Mutations in a minibinder against phosphinothricin acetyltransferase

The target is phosphinothricin acetyltransferase from Alphaproteobacteria.

Target sequence: MILRPPRPRDAAEITAIQSEGLATGHASFREMPLDWDSFHDGYPLAVVAEDQGIVVGWSALSATSTRDVYAGVGEVSTYVSARGQGRGLGRALLHRLVTESEAQGWWTLIAQIFPENVASLALHRACGFAPLGVRRGLGRMSYGPMSGTWRDVAFLERRSAVAGQ

Starting binder sequence: MEKELTLKEIEEKYGYKFSDNLDFIKEMKEFIKKNGKEKLMLFFQLYAQFVYYYKPGIKDKNYKFKIKE

Every structure and effect on binding described here comes from computation, not from an experiment.

The first mutant, K55E, is predicted to be harmful. Lys55, on the binder's third helix, lies against the target's Glu13 and forms a salt bridge with it, whereas the mutant has no reliable binding pose. Glutamate probably replaces that attraction with repulsion between like charges.

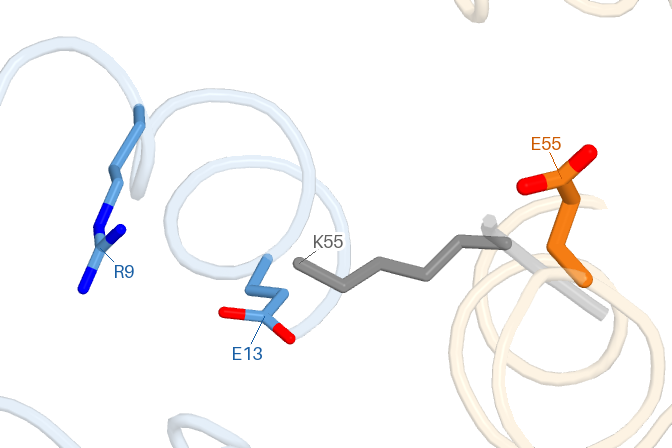
K55E is shown near the target's Arg9 and Glu13, with the old side chain in gray, the new one in orange and target residues in blue. In every panel, a dashed line is a polar contact in that particular model; only those that persist from model to model count as bonds in the text.

Combining M28F with M41L is also predicted to be harmful. Met28, on the binder's second helix, touches the target's Met32, while Met41, on the third, rests against the target's Ala23, Tyr143 and Gly144. The replacements are hydrophobic but less flexible, and may fit these surfaces poorly. The complex becomes uncertain, and neither mutation can be singled out.

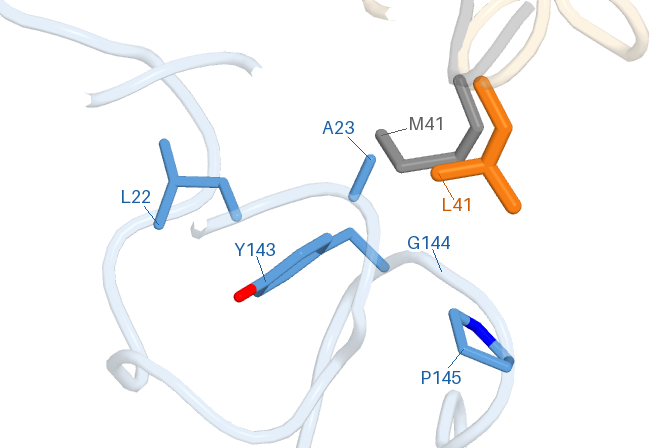
M41L, with the mutant laid onto the earlier pose, is shown beside the target's Ala23, Tyr143 and Gly144.

The pair M41I and F44N is predicted to be harmful. The binder's Phe44, about a turn from Met41, covers the target's Ser19, Leu22 and Pro33. Asparagine offers little of that nonpolar surface, and branched isoleucine lacks methionine's reach. Either could explain why no dependable pose remains.

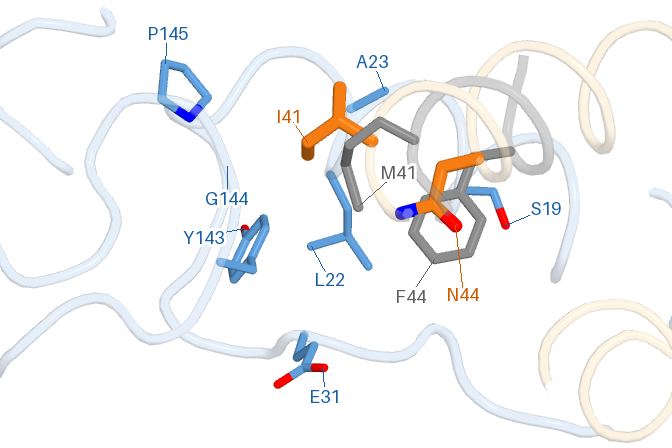
M41I and F44N are shown with the target's Ser19, Leu22, Ala23 and Tyr143.

On its own, F44T is predicted to be harmful, and the binder can no longer be placed with confidence. Threonine is probably too short and polar to span the target's Ser19, Leu22 and Pro33 as the phenyl ring does.

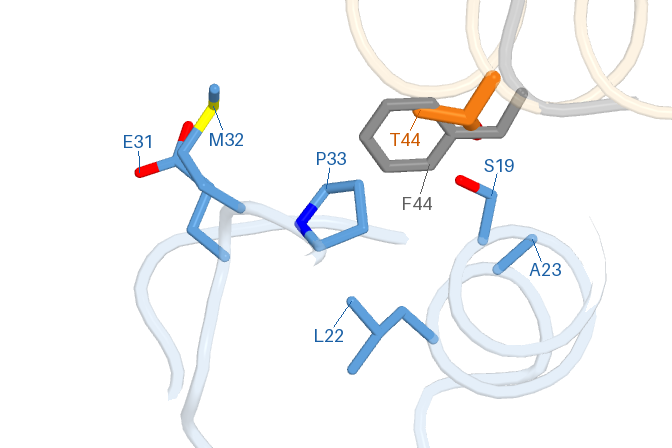
F44T is shown facing the target's Ser19, Leu22 and Pro33.

The prediction for V51S is a harmful one. The binder's Val51 nestles against Ala12, Glu13 and Ala16 on a target helix, where the alanines leave a shallow nonpolar surface. Serine lacks valine's methyl groups, which may be why the mutant finds no convincing pose.

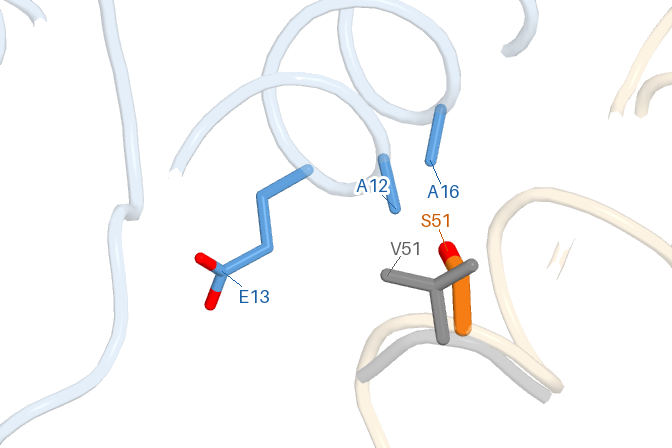
V51S is shown against the target's Ala12, Glu13 and Ala16.

Together, F24L and Y52E are predicted to be harmful. Phe24, on the binder's second helix, contacts the target's Thr15, Met32 and Pro33. The binder's Tyr52 touches the target's Ile17, Glu20 and Ser81 and hydrogen bonds to Glu20. The mutant loses both rings and puts an acid where it could repel Glu20, but its pose is too uncertain to show which matters more.

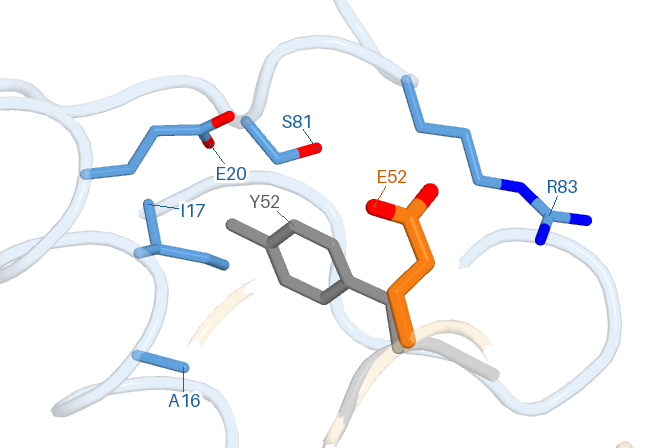
Y52E is shown among the target's Ile17, Glu20, Ser81 and Arg83.

A mutant carrying M28V and K55H is predicted to be harmful as well, and yields no trustworthy complex. Valine has less reach toward the target's Met32, and histidine, mostly uncharged at neutral pH, is a poor partner for the target's Glu13. Either loss could be responsible.

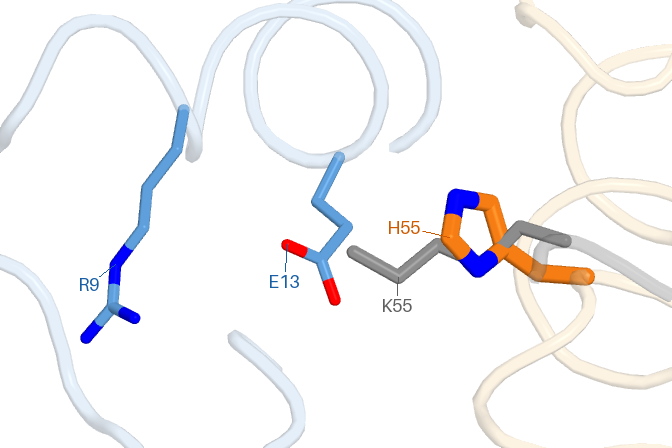
K55H is shown near the target's Arg9 and Glu13.

K55F is predicted to be harmful. Phenylalanine cannot form the salt bridge to the target's Glu13, and the pose is again unresolved. Since this side chain is neutral, losing the positive charge may be enough to hurt even without added repulsion.

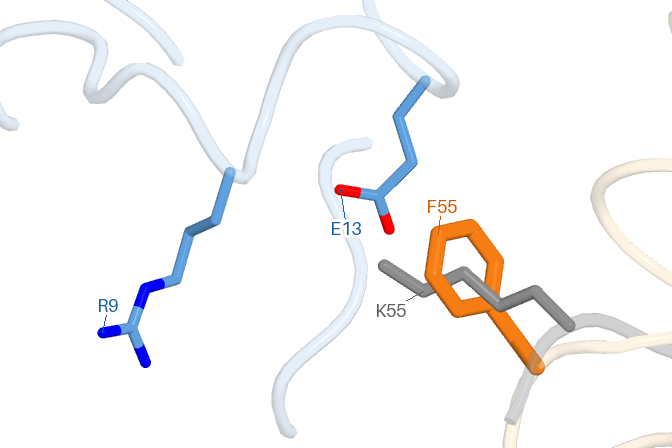
K55F is shown with the target's Arg9 and Glu13.

M28Y with L40Q is predicted to be very helpful, and this mutant replaces the starting design as the running best. The binder's Tyr28 keeps the contact with the target's Met32. On the third helix, Leu40 only grazes the target's Glu31 and Met32, whereas Gln40 hydrogen bonds to the backbone of Glu31. The binder's Phe44 also gains contact with Met32. An amide suits exposed loop backbone, and a ring can pack well against methionine, so both mutations may contribute.

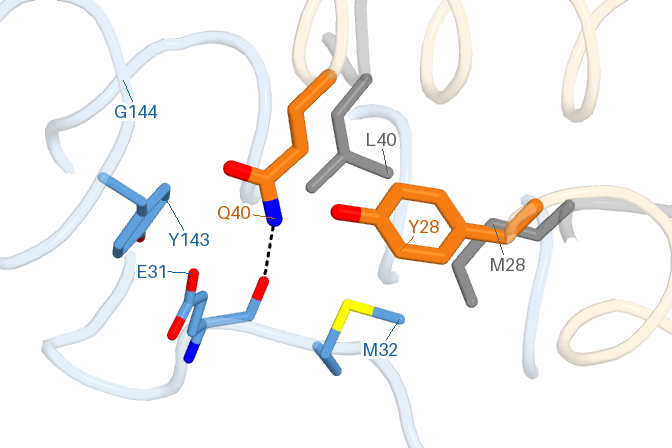
L40Q and M28Y are shown beside the target's Glu31 and Met32.

Made on this new running best, F44T is predicted to be very harmful. The binder's Phe44 here touches the target's Ser19, Leu22, Ala23, Met32 and Pro33, and with threonine no credible pose survives. The ring appears to connect the target's helix and neighboring loop, a role the new mutations do not make up for.

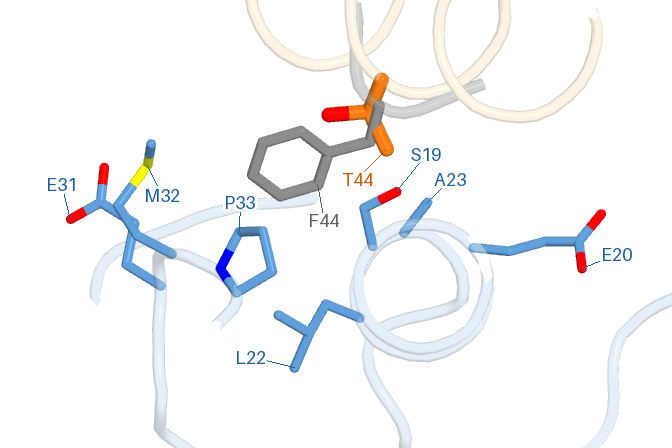
F44T is shown with the target's Ser19, Leu22, Ala23, Met32 and Pro33.

Repeating K55F on the running best is predicted to be harmful. Phe55 makes no lasting contact with the target, so the salt bridge to Glu13 goes unreplaced. The binder's Gln40 gains a hydrogen bond to the target's Glu31, but its Tyr52 loses a backbone hydrogen bond to the target's Arg83. The result again suggests that the charge at position 55 matters.

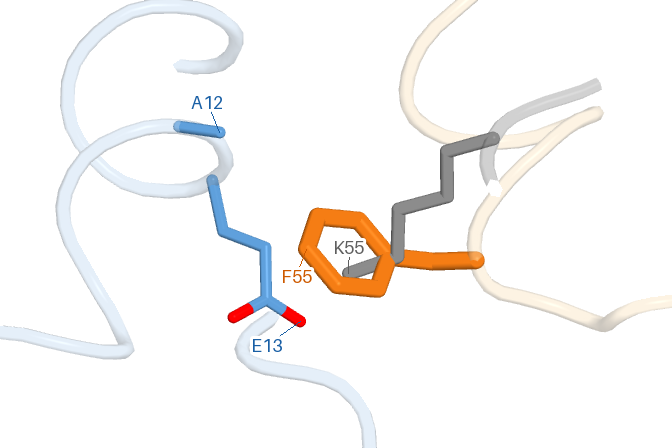
K55F, with the old binder laid onto the new pose, is shown near the target's Ala12 and Glu13.

D20K is predicted to be helpful and joins the running best. Neither side chain at this binder loop position consistently touches the target. Elsewhere, the binder's Tyr52 gives up its hydrogen bonds to the target's Glu20 and Arg83, instead touching Ile54 and hydrogen bonding to the backbone of Val55. The binder's Ala48 gains contact with the target's Glu20, while its Tyr53 leaves Arg83. These distant shifts offer no direct explanation for the gain.

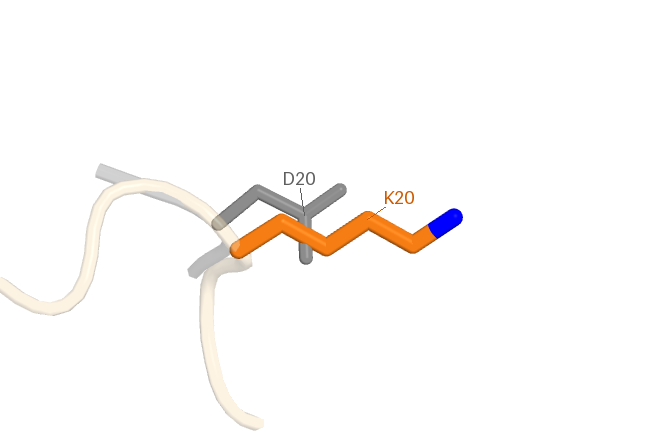
D20K is shown with no target residue close enough to be drawn.

For M41H, the predicted effect is harmful. The binder's Met41 reaches the target's Ala23 and the loop residues Tyr143, Gly144 and Pro145, but histidine keeps only Ala23. A long, flexible nonpolar chain seems better able to follow that loop than a compact polar ring.

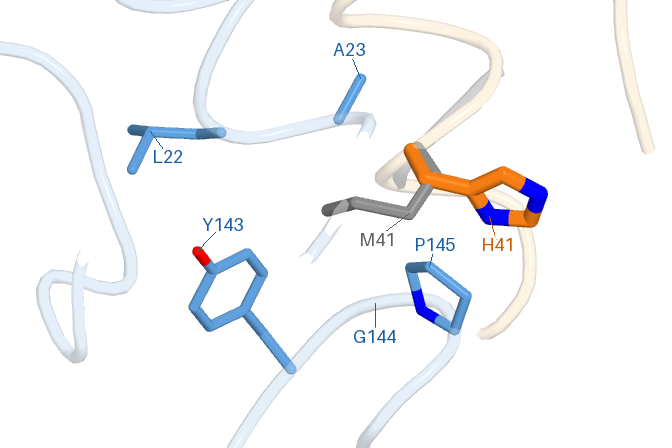
M41H is shown with the target's Ala23, Tyr143, Gly144 and Pro145.

The mutation P56L is predicted to be helpful and is carried forward. At the end of the binder's third helix, both proline and leucine touch Ile54 on a target strand. Leucine may cover it more fully or steady the helix by supplying a backbone NH, though the unchanged contact partner leaves the cause open.

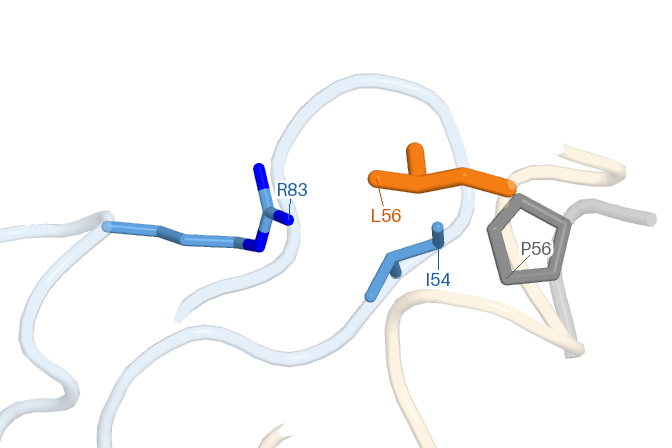
P56L is shown near the target's Ile54 and Arg83.

F24G is predicted to be harmful. The binder's Phe24 lies across the target's Thr15, Met32 and Pro33, while glycine only brushes Thr15. The binder's Ile25 picks up the target's Met32, Pro33 and Asp35, but its Met41 loses Pro145 and its Phe44 loses Met32. The neighboring isoleucine apparently cannot replace the ring, and glycine may also loosen the helix.

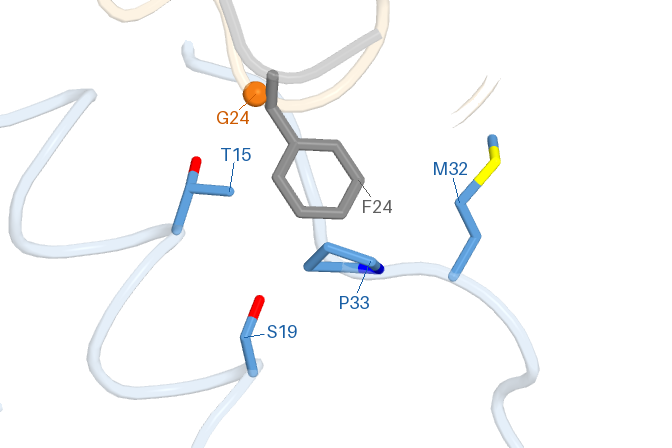
F24G is shown with the target's Thr15, Met32 and Pro33.

Y28V is predicted to be harmful. Valine still touches the target's Met32, and the binder's Phe24 gains contact with the target's Ser19, so lost partners do not explain the result. Tyrosine may offer Met32 a broader surface, and valine is a poor helix former.

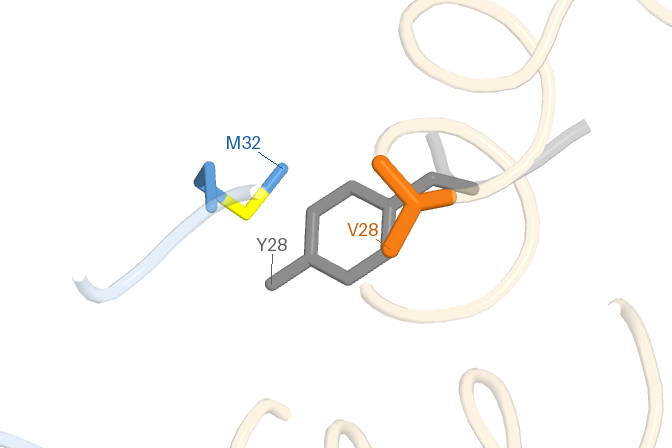
Y28V is shown beside the target's Met32.

The best design overall carries D20K, M28Y, L40Q and P56L. It is predicted to be far better than the start, with a confidently modelled interface.

Final binder sequence: MEKELTLKEIEEKYGYKFSKNLDFIKEYKEFIKKNGKEKQMLFFQLYAQFVYYYKLGIKDKNYKFKIKE

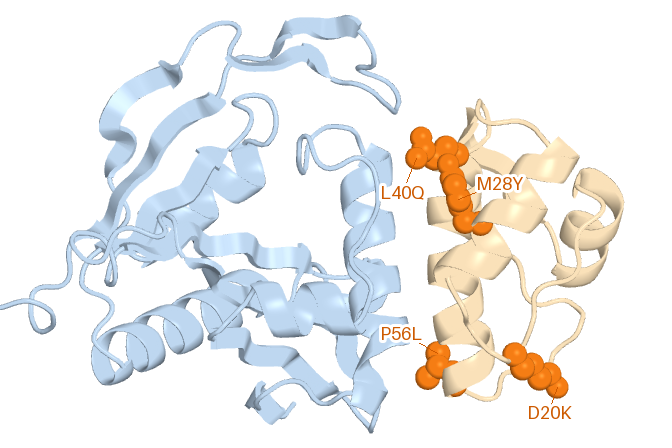
The final complex shows the target in pale blue and the binder in pale orange, with side chains that differ from the start as orange spheres.

Against this target, the predictions favor a hydrophobic center, with the binder's Phe44 and Phe24 covering the surface around the target's Ser19, Met32 and Pro33. They favor methionine at binder position 41 to reach the target's Tyr143 to Pro145, valine at 51 against its Ala12 and Ala16, and lysine at 55 to pair with its Glu13. Tyrosine does better than valine at binder position 28, and leucine better than proline at 56. The binder's Gln40 and Tyr52 supply hydrogen bonds to the target's backbone, although neither position is tested alone, and its Lys20 is favored without a steady contact. The predictions argue against removing the ring at 24 or 44, putting polar residues at 41 or 51, and giving up the positive charge at 55.